Antibody substitutions against an RNA polymerase alpha subunit C-terminal domain-containing protein

Target, an RNA polymerase alpha subunit C-terminal domain-containing protein: MVKQSKTLRICDQGHQYYKSSDCPVCPLCEQQRAVTEDFLAAIAAPARRALENQGITTLRKLASFSEKEILSLHGMGPGSIPKLKQKLEEKGLAFRK

Starting antibody Fv, numbered sequentially along each chain: VH: QVQLVQSGAEVKKPGASVKVSCKASGYTFTDHFIHWVRQAPGQGLEWVGWISPSFGYTFYAQKFRGRVTMTRDTSISTAYMELSRLRSDDTAVYYCARQDNGTYGAVRYLAPWGRGTLVTVSS VL: QAVLTQPPSVSGAPGQRVTISCTGSSSNLGGGEAVHWYQQLPGTAPKLLIYENNKRPSGVPDRFSGSKSGTSASLAITGLQAEDEADYYCQSEDTSTNRLVFGGGTQLTVL

Computed backbone of the complex, before any changes:
């Protein structure tokens, strides 16, 4: 049973898509994010948002910060640090000293 | 005080394998990647790859994929490089070198270097 | 291809200034990656000489200096001395392949 028809949406990046809900998330932007930045998908959502709010969306950018600086971000639990270290190490990178 | 001590020279026949060791001292072994770089006689430096010390991830130059295996034993602070199916053009000095990241973790350079291990491949 | 380009050789007389160039591409030096330099004396392992474009490790005299602009970098040696006769390599990173990349090396001869 269809409860609501889909409506056309246009995101801030110009993508056109249809949704049946009021959720503002553009699926194309989210798909590109998931494919491009797999380390963000590997951590809990609060930690992911903490990094995104600071513009830290690549491993090379993450590596410009120390562990302490990252742990100080709101929403960053200490349990996320080992996963971030692992993701950096997979690519030959490390946190700033 | 930071040192990388490599195993001694090797003479091998074509088709054999060689395993070179690199024992680290003077620093926390699990804090730094180890790179392997080779130099054929009279030639320049050729990067072979790296091994991460904590998790053991490896990344090899395309030329060596399928023939090189890098491992480490964190209990004795030692990295290894094994090269199989040796050919005469694998004759080179093989260096291990420690990755240092300076101020930023994305900046990567090599210090110190081991003294090198000569591998000679001849029939 | 993708190898940093250095002149095969340079020479200078004692006391002179010499420079060694290192030219890359947009995927390494031109992309903002740092350059590092190594000195290899005859029969020895390479030794870090300059890191992060222009920084000197402890024990490297200030007559060695480095610079980087765009896709090019340069090592300068002033007050050239006989013991500077060595091979010099630049090194950077290729962000597109996540690899370390080296220059082909420059043989410095002191006349």
């Amino acid at each position: 049973m269809v409860k609501q028809s889909k409506t056309l949406r246009i995101c801030d990046q110009g993508h056109q898509y249809y949704k049946s809900s009021d959720c503002p998330v553009c699926p194309l932007c989210e798909q590109q994010r998931a494919v491009t930045e797999d380390f963000l998908a590997a951590i809990a959502a609060p930690a992911r948002r903490a990094l995104e709010n600071q513009g830290i969306t690549t491993l090379r950018k993450l590596a410009s910060f120390s562990e302490k600086e990252i742990l100080s971000l709101h929403g960053m639990g200490p349990g996320s640090i080992p996963k971030l270290k692992q993701k950096l190490e997979e690519k030959g990178l490390a946190f700033r000293k | 005080q930071v040192q990388l001590v490599q195993s001694g020279a090797e003479v091998k026949k074509p088709g054999a394998s060689v395993k070179v060791s690199c024992k680290a001292s003077g620093y926390t072994f699990t804090d730094h990647f180890i790179h392997w770089v080779r130099q054929a006689p009279g030639q320049g430096l050729e990067w072979v790859g790296w091994i991460s010390p904590s998790f053991g991830y490896t990344f090899y130059a395309q030329k060596f994929r399928g023939r090189v295996t890098m491992t480490r034993d964190t209990s004795i602070s030692t990295a290894y490089m094994e090269l199989s199916r040796l050919r005469s053009d694998d004759t080179a000095v093989y260096y291990c070198a420690r990755q240092d990241n300076g101020t930023y973790g994305a900046v990567r350079y090599l210090a110190p270097w081991g003294r090198g291990t000569l591998v000679t491949v001849s029939s | 291809q993708a190898v940093l380009t250095q002149p095969p050789s340079v020479s200078g007389a004692p006391g002179q200034r010499v420079t060694i160039s290192c030219t890359g591409s947009s995927s390494n030096l031109g992309g903002g990656e740092a350059v590092h330099w190594y000195q290899q004396l005859p029969g020895t392992a390479p030794k870090l000489l300059i890191y992060e474009n222009n920084k000197r490790p402890s024990g490297v005299p200030d007559r060695f200096s480095g610079s980087k602009s765009g896709t090019s970098a340069s090592l300068a040696i002033t007050g050239l001395q006989a013991e500077d006769e060595a091979d010099y390599y630049c090194q950077s990173e290729d962000t597109s392949t996540n690899r370390l990349v080296f220059g082909g090396g420059t043989q410095l001869t002191v006349l």

All structures and binding outcomes here are computed predictions, with no measured affinities behind them.

What happens with F to Y at position 55 and T to G at position 103 of the heavy chain? F55 rests against target Q86 and E89, with a backbone hydrogen bond to E89, while T103 grazes target R96. The mutant ranks about level with the parent sequence, the best design so far, and is set aside. Y55 keeps those contacts and adds a hydrogen bond to the backbone of target P82, with no evident benefit. G103 stays peripheral.

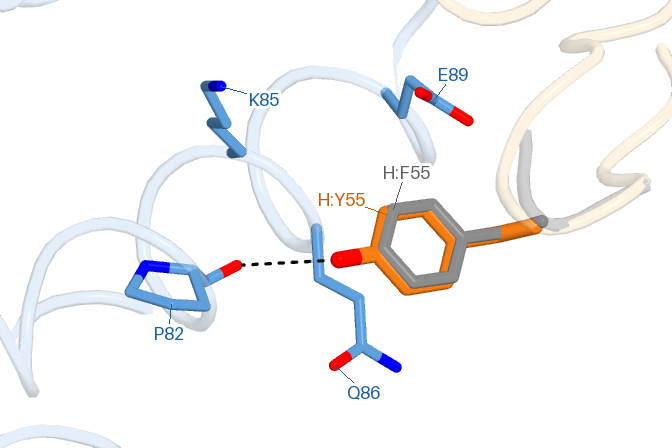
Heavy-chain F to Y at position 55 near target P82, K85, Q86 and E89, with the old side chain gray, the new one orange and target residues blue. Each close-up shows one of several predicted models, with close polar atoms joined by dashes; a bond that most other predictions lack is treated as absent in the text.

How about F to Y at position 33 with N to I at position 101, both in the heavy chain? F33 lies against target E89, G92 and L93, and N101 brushes target A94 and K97. The pair is predicted to weaken binding and is dropped. No reliable bound structure emerges, so contacts cannot explain why.

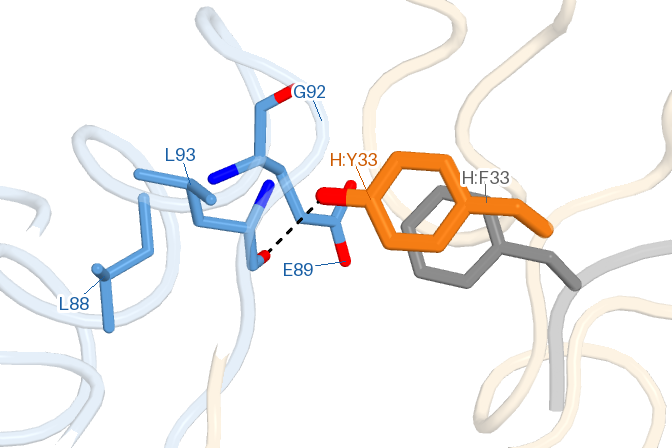
Heavy-chain F to Y at position 33 near target E89, G92 and L93.

What if heavy-chain F to Y at position 33 comes with P to K at position 53? F33 covers target E89, G92 and L93, whereas P53 only just reaches E89. The ranking hardly moves, and the parent sequence stays. Y33 hydrogen-bonds to the backbone of target E89 and L93, and K53 makes a backbone hydrogen bond to E89, but heavy-chain Y57 loses its bond to target E90. Gains and losses may cancel.

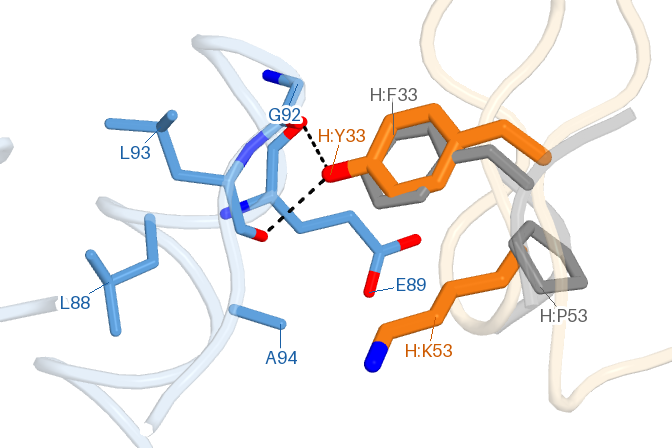
Heavy-chain F to Y at position 33 and P to K at position 53 near target E89, G92 and L93.

What comes of S to R at position 54 and F to Y at position 55 in heavy-chain CDR-H2? Both old residues make backbone hydrogen bonds to target E89, and F55 also leans on Q86 and E89. This mutant ranks higher and becomes the parent sequence. R54 forms a salt bridge with target E89 and lies against K85 despite their like charges, while Y55 retains the ring's packing. Since Y55 brings no gain in the first mutant, the salt bridge is the likelier cause.

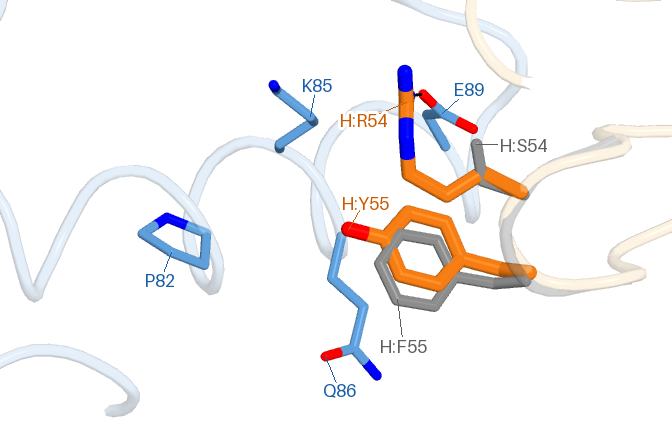
Heavy-chain S to R at position 54 and F to Y at position 55 near target K85, Q86 and E89.

How do heavy-chain Y to L at position 55 and N to T at position 101 fare? Y55 sits against target Q86 and E89, and N101 skims target A94 and K97. The mutant ranks lower and is discarded. L55 packs against Q86 alone, and T101 grazes target F95. Losing a broad ring over E89 may be the cost, though neither substitution is tested alone.

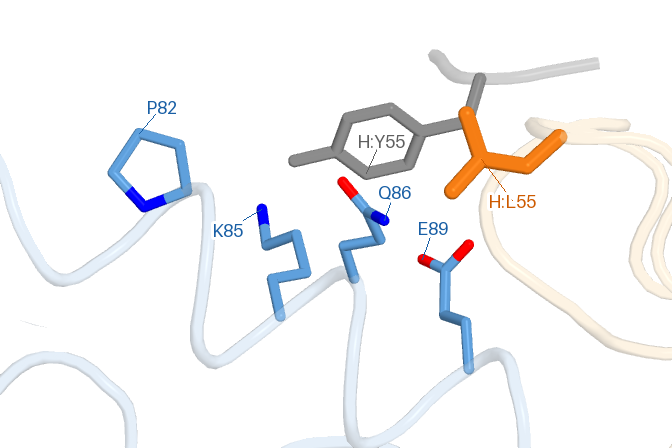
Heavy-chain Y to L at position 55 near target K85, Q86 and E89.

What follows from heavy-chain S to Y at position 52 and A to V at position 106? S52 hydrogen-bonds to target E89, and A106 lightly contacts target R60, A63 and L93. These substitutions are predicted to weaken binding greatly and are not kept. The antibody cannot be placed with confidence. Both side chains grow, so crowding is plausible.

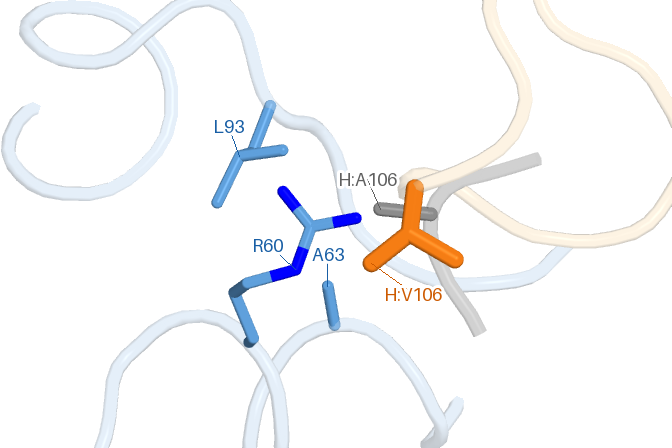
Heavy-chain A to V at position 106 near target R60, A63 and L93.

What about Y to R at heavy-chain position 57 with T to Q at light-chain position 95? Y57 spans target Q86, E89 and E90, hydrogen-bonding to Q86 and E90, while T95 brushes target R60. The mutant ranks far lower, without a dependable complex, and is dropped. Arginine might seem suited to the nearby glutamates, but it may be a poor replacement for the ring's packing surface.

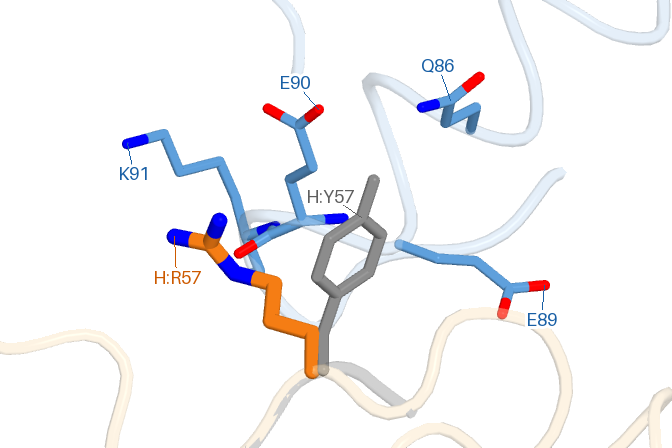
Heavy-chain Y to R at position 57, overlaid on the parent's pose, near target Q86, E89, E90 and K91.

Where do heavy-chain S to T at position 52 and G to L at position 105 lead? S52 bonds to target E89, and G105 just meets target A63 and S64. Predicted binding weakens sharply, so the parent sequence stands. The bound arrangement is uncertain. Threonine keeps a hydroxyl but adds a branch, and leucine replaces flexible glycine with bulk, so either could fit badly.

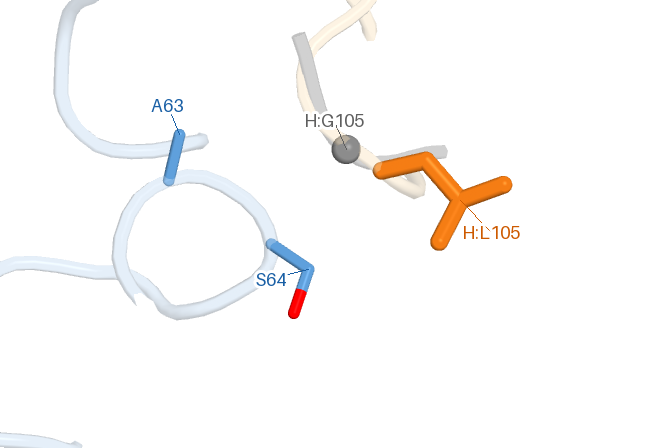
Heavy-chain G to L at position 105 near target A63 and S64.

What is the effect of Y to F at both heavy-chain positions 55 and 57? Both tyrosines rest on target Q86 and E89, and Y57 also hydrogen-bonds to Q86 and E90. Predicted binding is essentially unchanged, and the tyrosines stay. F57 loses the hydrogen bonds but preserves the packing, while F55 also reaches target K85. The rings appear to matter more than their hydroxyls.

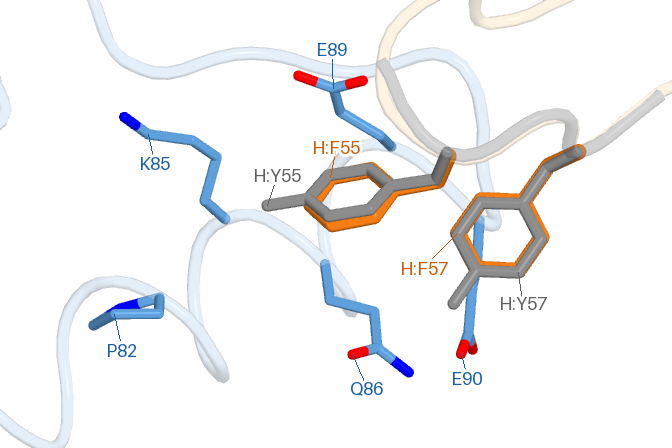
Heavy-chain Y to F at positions 55 and 57, with the parent overlaid on the new pose, near target K85, Q86, E89 and E90.

How does the antibody respond to heavy-chain Y to H at position 55 and N to S at position 101? Y55 covers target Q86 and E89, and N101 grazes target A94 and K97. The mutant ranks lower and is set aside. H55 hydrogen-bonds to E89 but no longer packs against Q86, and S101 has no stable contact. Heavy-chain R54 also loses its salt bridge to E89, which may outweigh the new bonds.

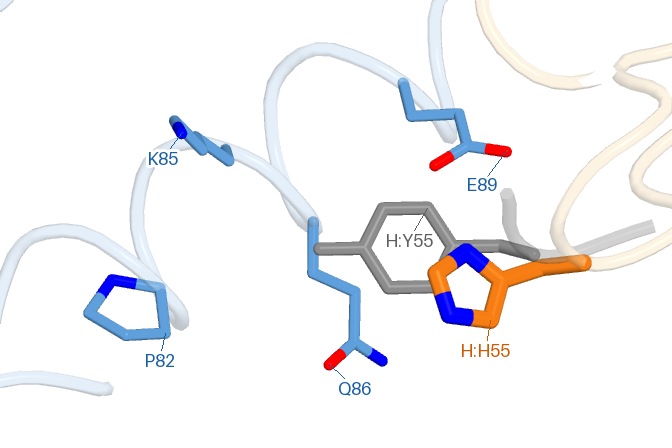
Heavy-chain Y to H at position 55 near target K85, Q86 and E89.

What do heavy-chain F to D at position 33 and T to Y at position 103 do? F33 presses against target E89, G92 and L93, and T103 skims target R96. They are predicted to weaken binding severely and are discarded. No trustworthy pose results, but aspartate would remove an aromatic surface and put a negative charge beside E89, a plausible double penalty.

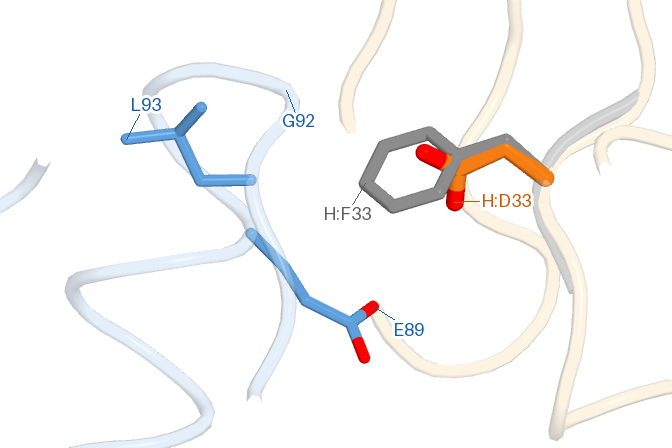
Heavy-chain F to D at position 33, overlaid on the parent's pose, near target E89, G92 and L93.

And heavy-chain R to Q at position 54 with Y to L at position 57? R54 pairs with target E89 and lies along K85, while Y57 contacts target Q86, E89 and E90. This mutant ranks far below the parent sequence, which is retained. Its placement is unresolved, though giving up a salt bridge and an aromatic ring together probably undermines the hold on this helix.

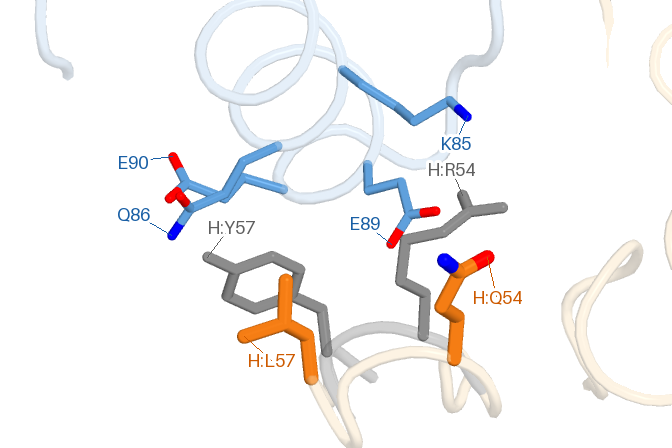
Heavy-chain R to Q at position 54 and Y to L at position 57 near target K85, Q86, E89 and E90.

What happens with heavy-chain H to Y at position 32 and N to S at position 101? Both old residues graze target K97, and N101 also brushes A94. The mutant ranks about the same and is not carried forward. Y32 packs against K97, S101 remains marginal, and heavy-chain Q99 gains a hydrogen bond to the backbone of target G92. Tolerance of S101 here suggests that H55 accounts for the earlier decline when those two are paired.

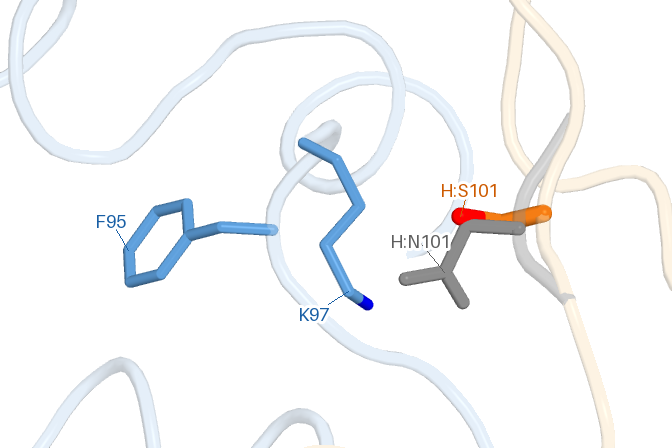
Heavy-chain N to S at position 101, with the parent overlaid on the new pose, near target F95 and K97.

How does Y to F at heavy-chain position 57 combine with E to D at light-chain position 93? Y57 packs along target Q86, E89 and E90, bonding to Q86 and E90. E93, which pairs with target R60 in the starting design, now has no stable contact. The combination is predicted to strengthen binding and becomes the parent sequence. F57 keeps the packing without the hydrogen bonds, and D93 only grazes R60. These contacts do not explain the gain.

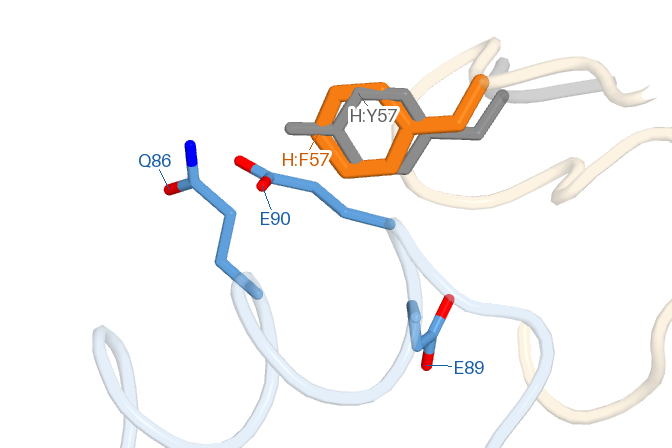
Heavy-chain Y to F at position 57 near target Q86, E89 and E90.

What results from heavy-chain R to K at position 54 and Y to D at position 104? R54 bridges to target E89 and leans on K85, and Y104 rests on target S64. The mutant ranks lower and is dropped. K54 loses the salt bridge and packing yet stays near the positive K85, while D104 still meets S64. Light-chain D93 gains a salt bridge to target R60, apparently too little to compensate. Positive charge alone may not replace arginine's reach and geometry.

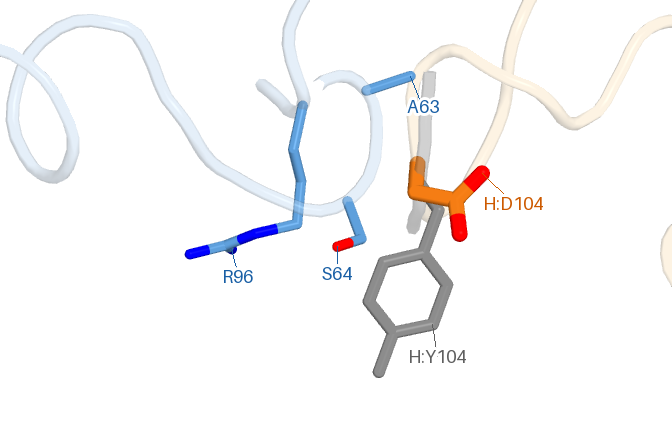
Heavy-chain Y to D at position 104 near target A63, S64 and R96.

What about R to S at heavy-chain position 54 with S to P at light-chain position 96? R54 engages target K85 and E89, whereas S96 has no consistent target contact. Binding is predicted to weaken, and neither substitution is kept. S54 scarcely reaches E89, and P96 makes no steady contact either. The lost salt bridge is again the likely reason, although proline could also alter its loop.

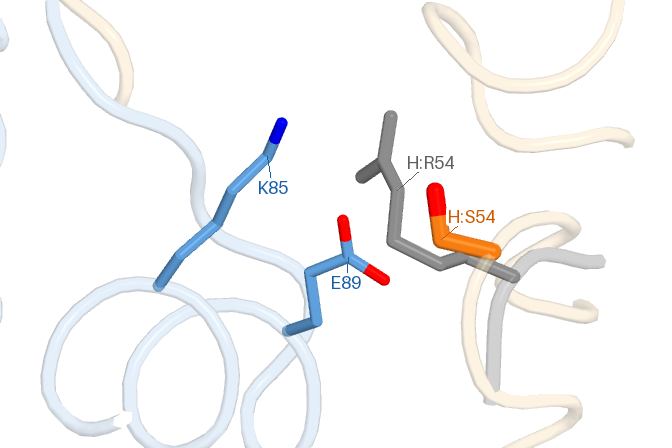
Heavy-chain R to S at position 54 near target K85 and E89.

How do heavy-chain S to Y at position 52 and G to E at position 105 fare? S52 hydrogen-bonds to target E89, and G105 now makes backbone-to-backbone hydrogen bonds with target A63 and A94. The mutant ranks far lower and is discarded. No convincing complex is modelled. Larger side chains may block the close approach these bonds need.

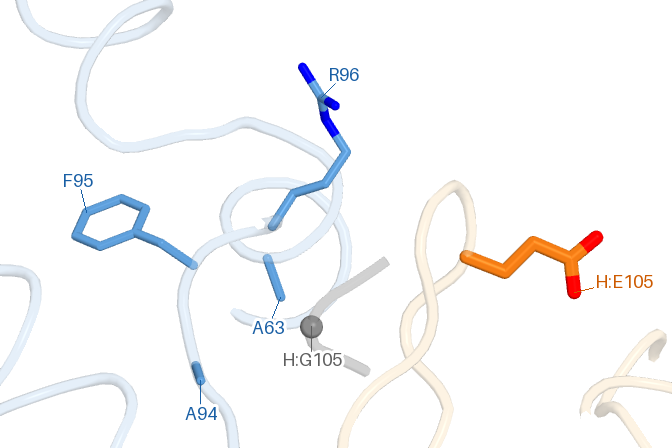
Heavy-chain G to E at position 105, overlaid on the parent's pose, near target A63, A94, F95 and R96.

What comes of heavy-chain H to Y at position 32 with Y to T at position 104? H32 has no stable contact in this parent sequence, and Y104 lies against target S64. The mutant ranks higher, and both substitutions are kept. Y32 packs against target K97, while the smaller T104 maintains contact with S64. Because Y32 brings no gain alongside S101 earlier, T104 may contribute, but the differing backgrounds leave the credit unsettled.

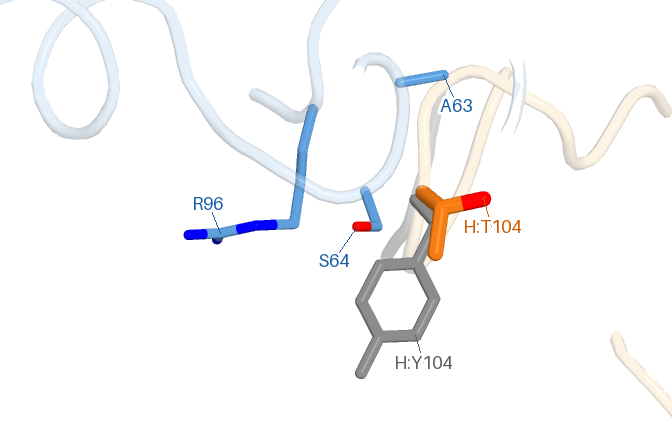
Heavy-chain Y to T at position 104 near target A63, S64 and R96.

Which design is best overall? It carries heavy-chain Y32, R54, Y55, F57 and T104 with light-chain D93. It ranks far higher than the start, and its predicted interface is moderately confident.

Final sequence: VH: QVQLVQSGAEVKKPGASVKVSCKASGYTFTDYFIHWVRQAPGQGLEWVGWISPRYGFTFYAQKFRGRVTMTRDTSISTAYMELSRLRSDDTAVYYCARQDNGTTGAVRYLAPWGRGTLVTVSS VL: QAVLTQPPSVSGAPGQRVTISCTGSSSNLGGGEAVHWYQQLPGTAPKLLIYENNKRPSGVPDRFSGSKSGTSASLAITGLQAEDEADYYCQSDDTSTNRLVFGGGTQLTVL

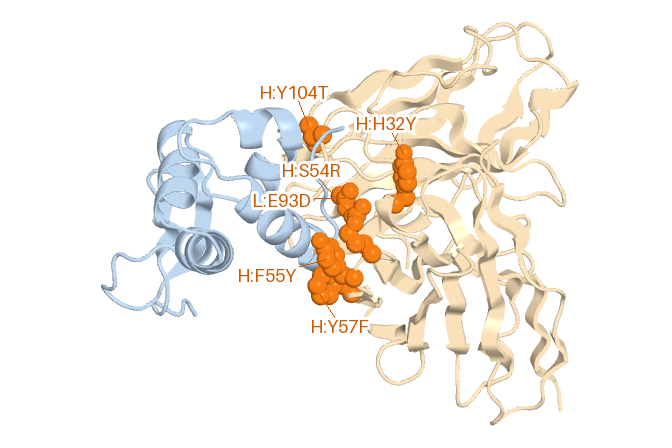
The final complex, with the target pale blue, the antibody pale orange and side chains that differ from the start as orange spheres.

What does this target want from a binder? The predictions favor a heavy-chain cluster around target E89: serine at 52 for a hydrogen bond, arginine at 54 for a salt bridge, and phenylalanine or tyrosine at 33, 55 and 57 for packing. They also favor keeping heavy-chain G105 against the backbone of target A63 and A94, and pairing heavy-chain Y32 on target K97 with heavy-chain T104 on target S64. Heavy-chain W50 on target K91 and G92, light-chain E33 paired with target R60, and light-chain N98 bonded to the target K91 backbone complete the interface, though none is varied.

With the caution that substitutions come in pairs, the predictions argue against enlarging heavy-chain positions 52 and 105, placing an acid at 33, replacing arginine at 54, or exchanging the six-membered rings at 55 and 57 for other side chains. They favor preserving aromatic packing and the E89 salt bridge over simply adding hydrogen bonds.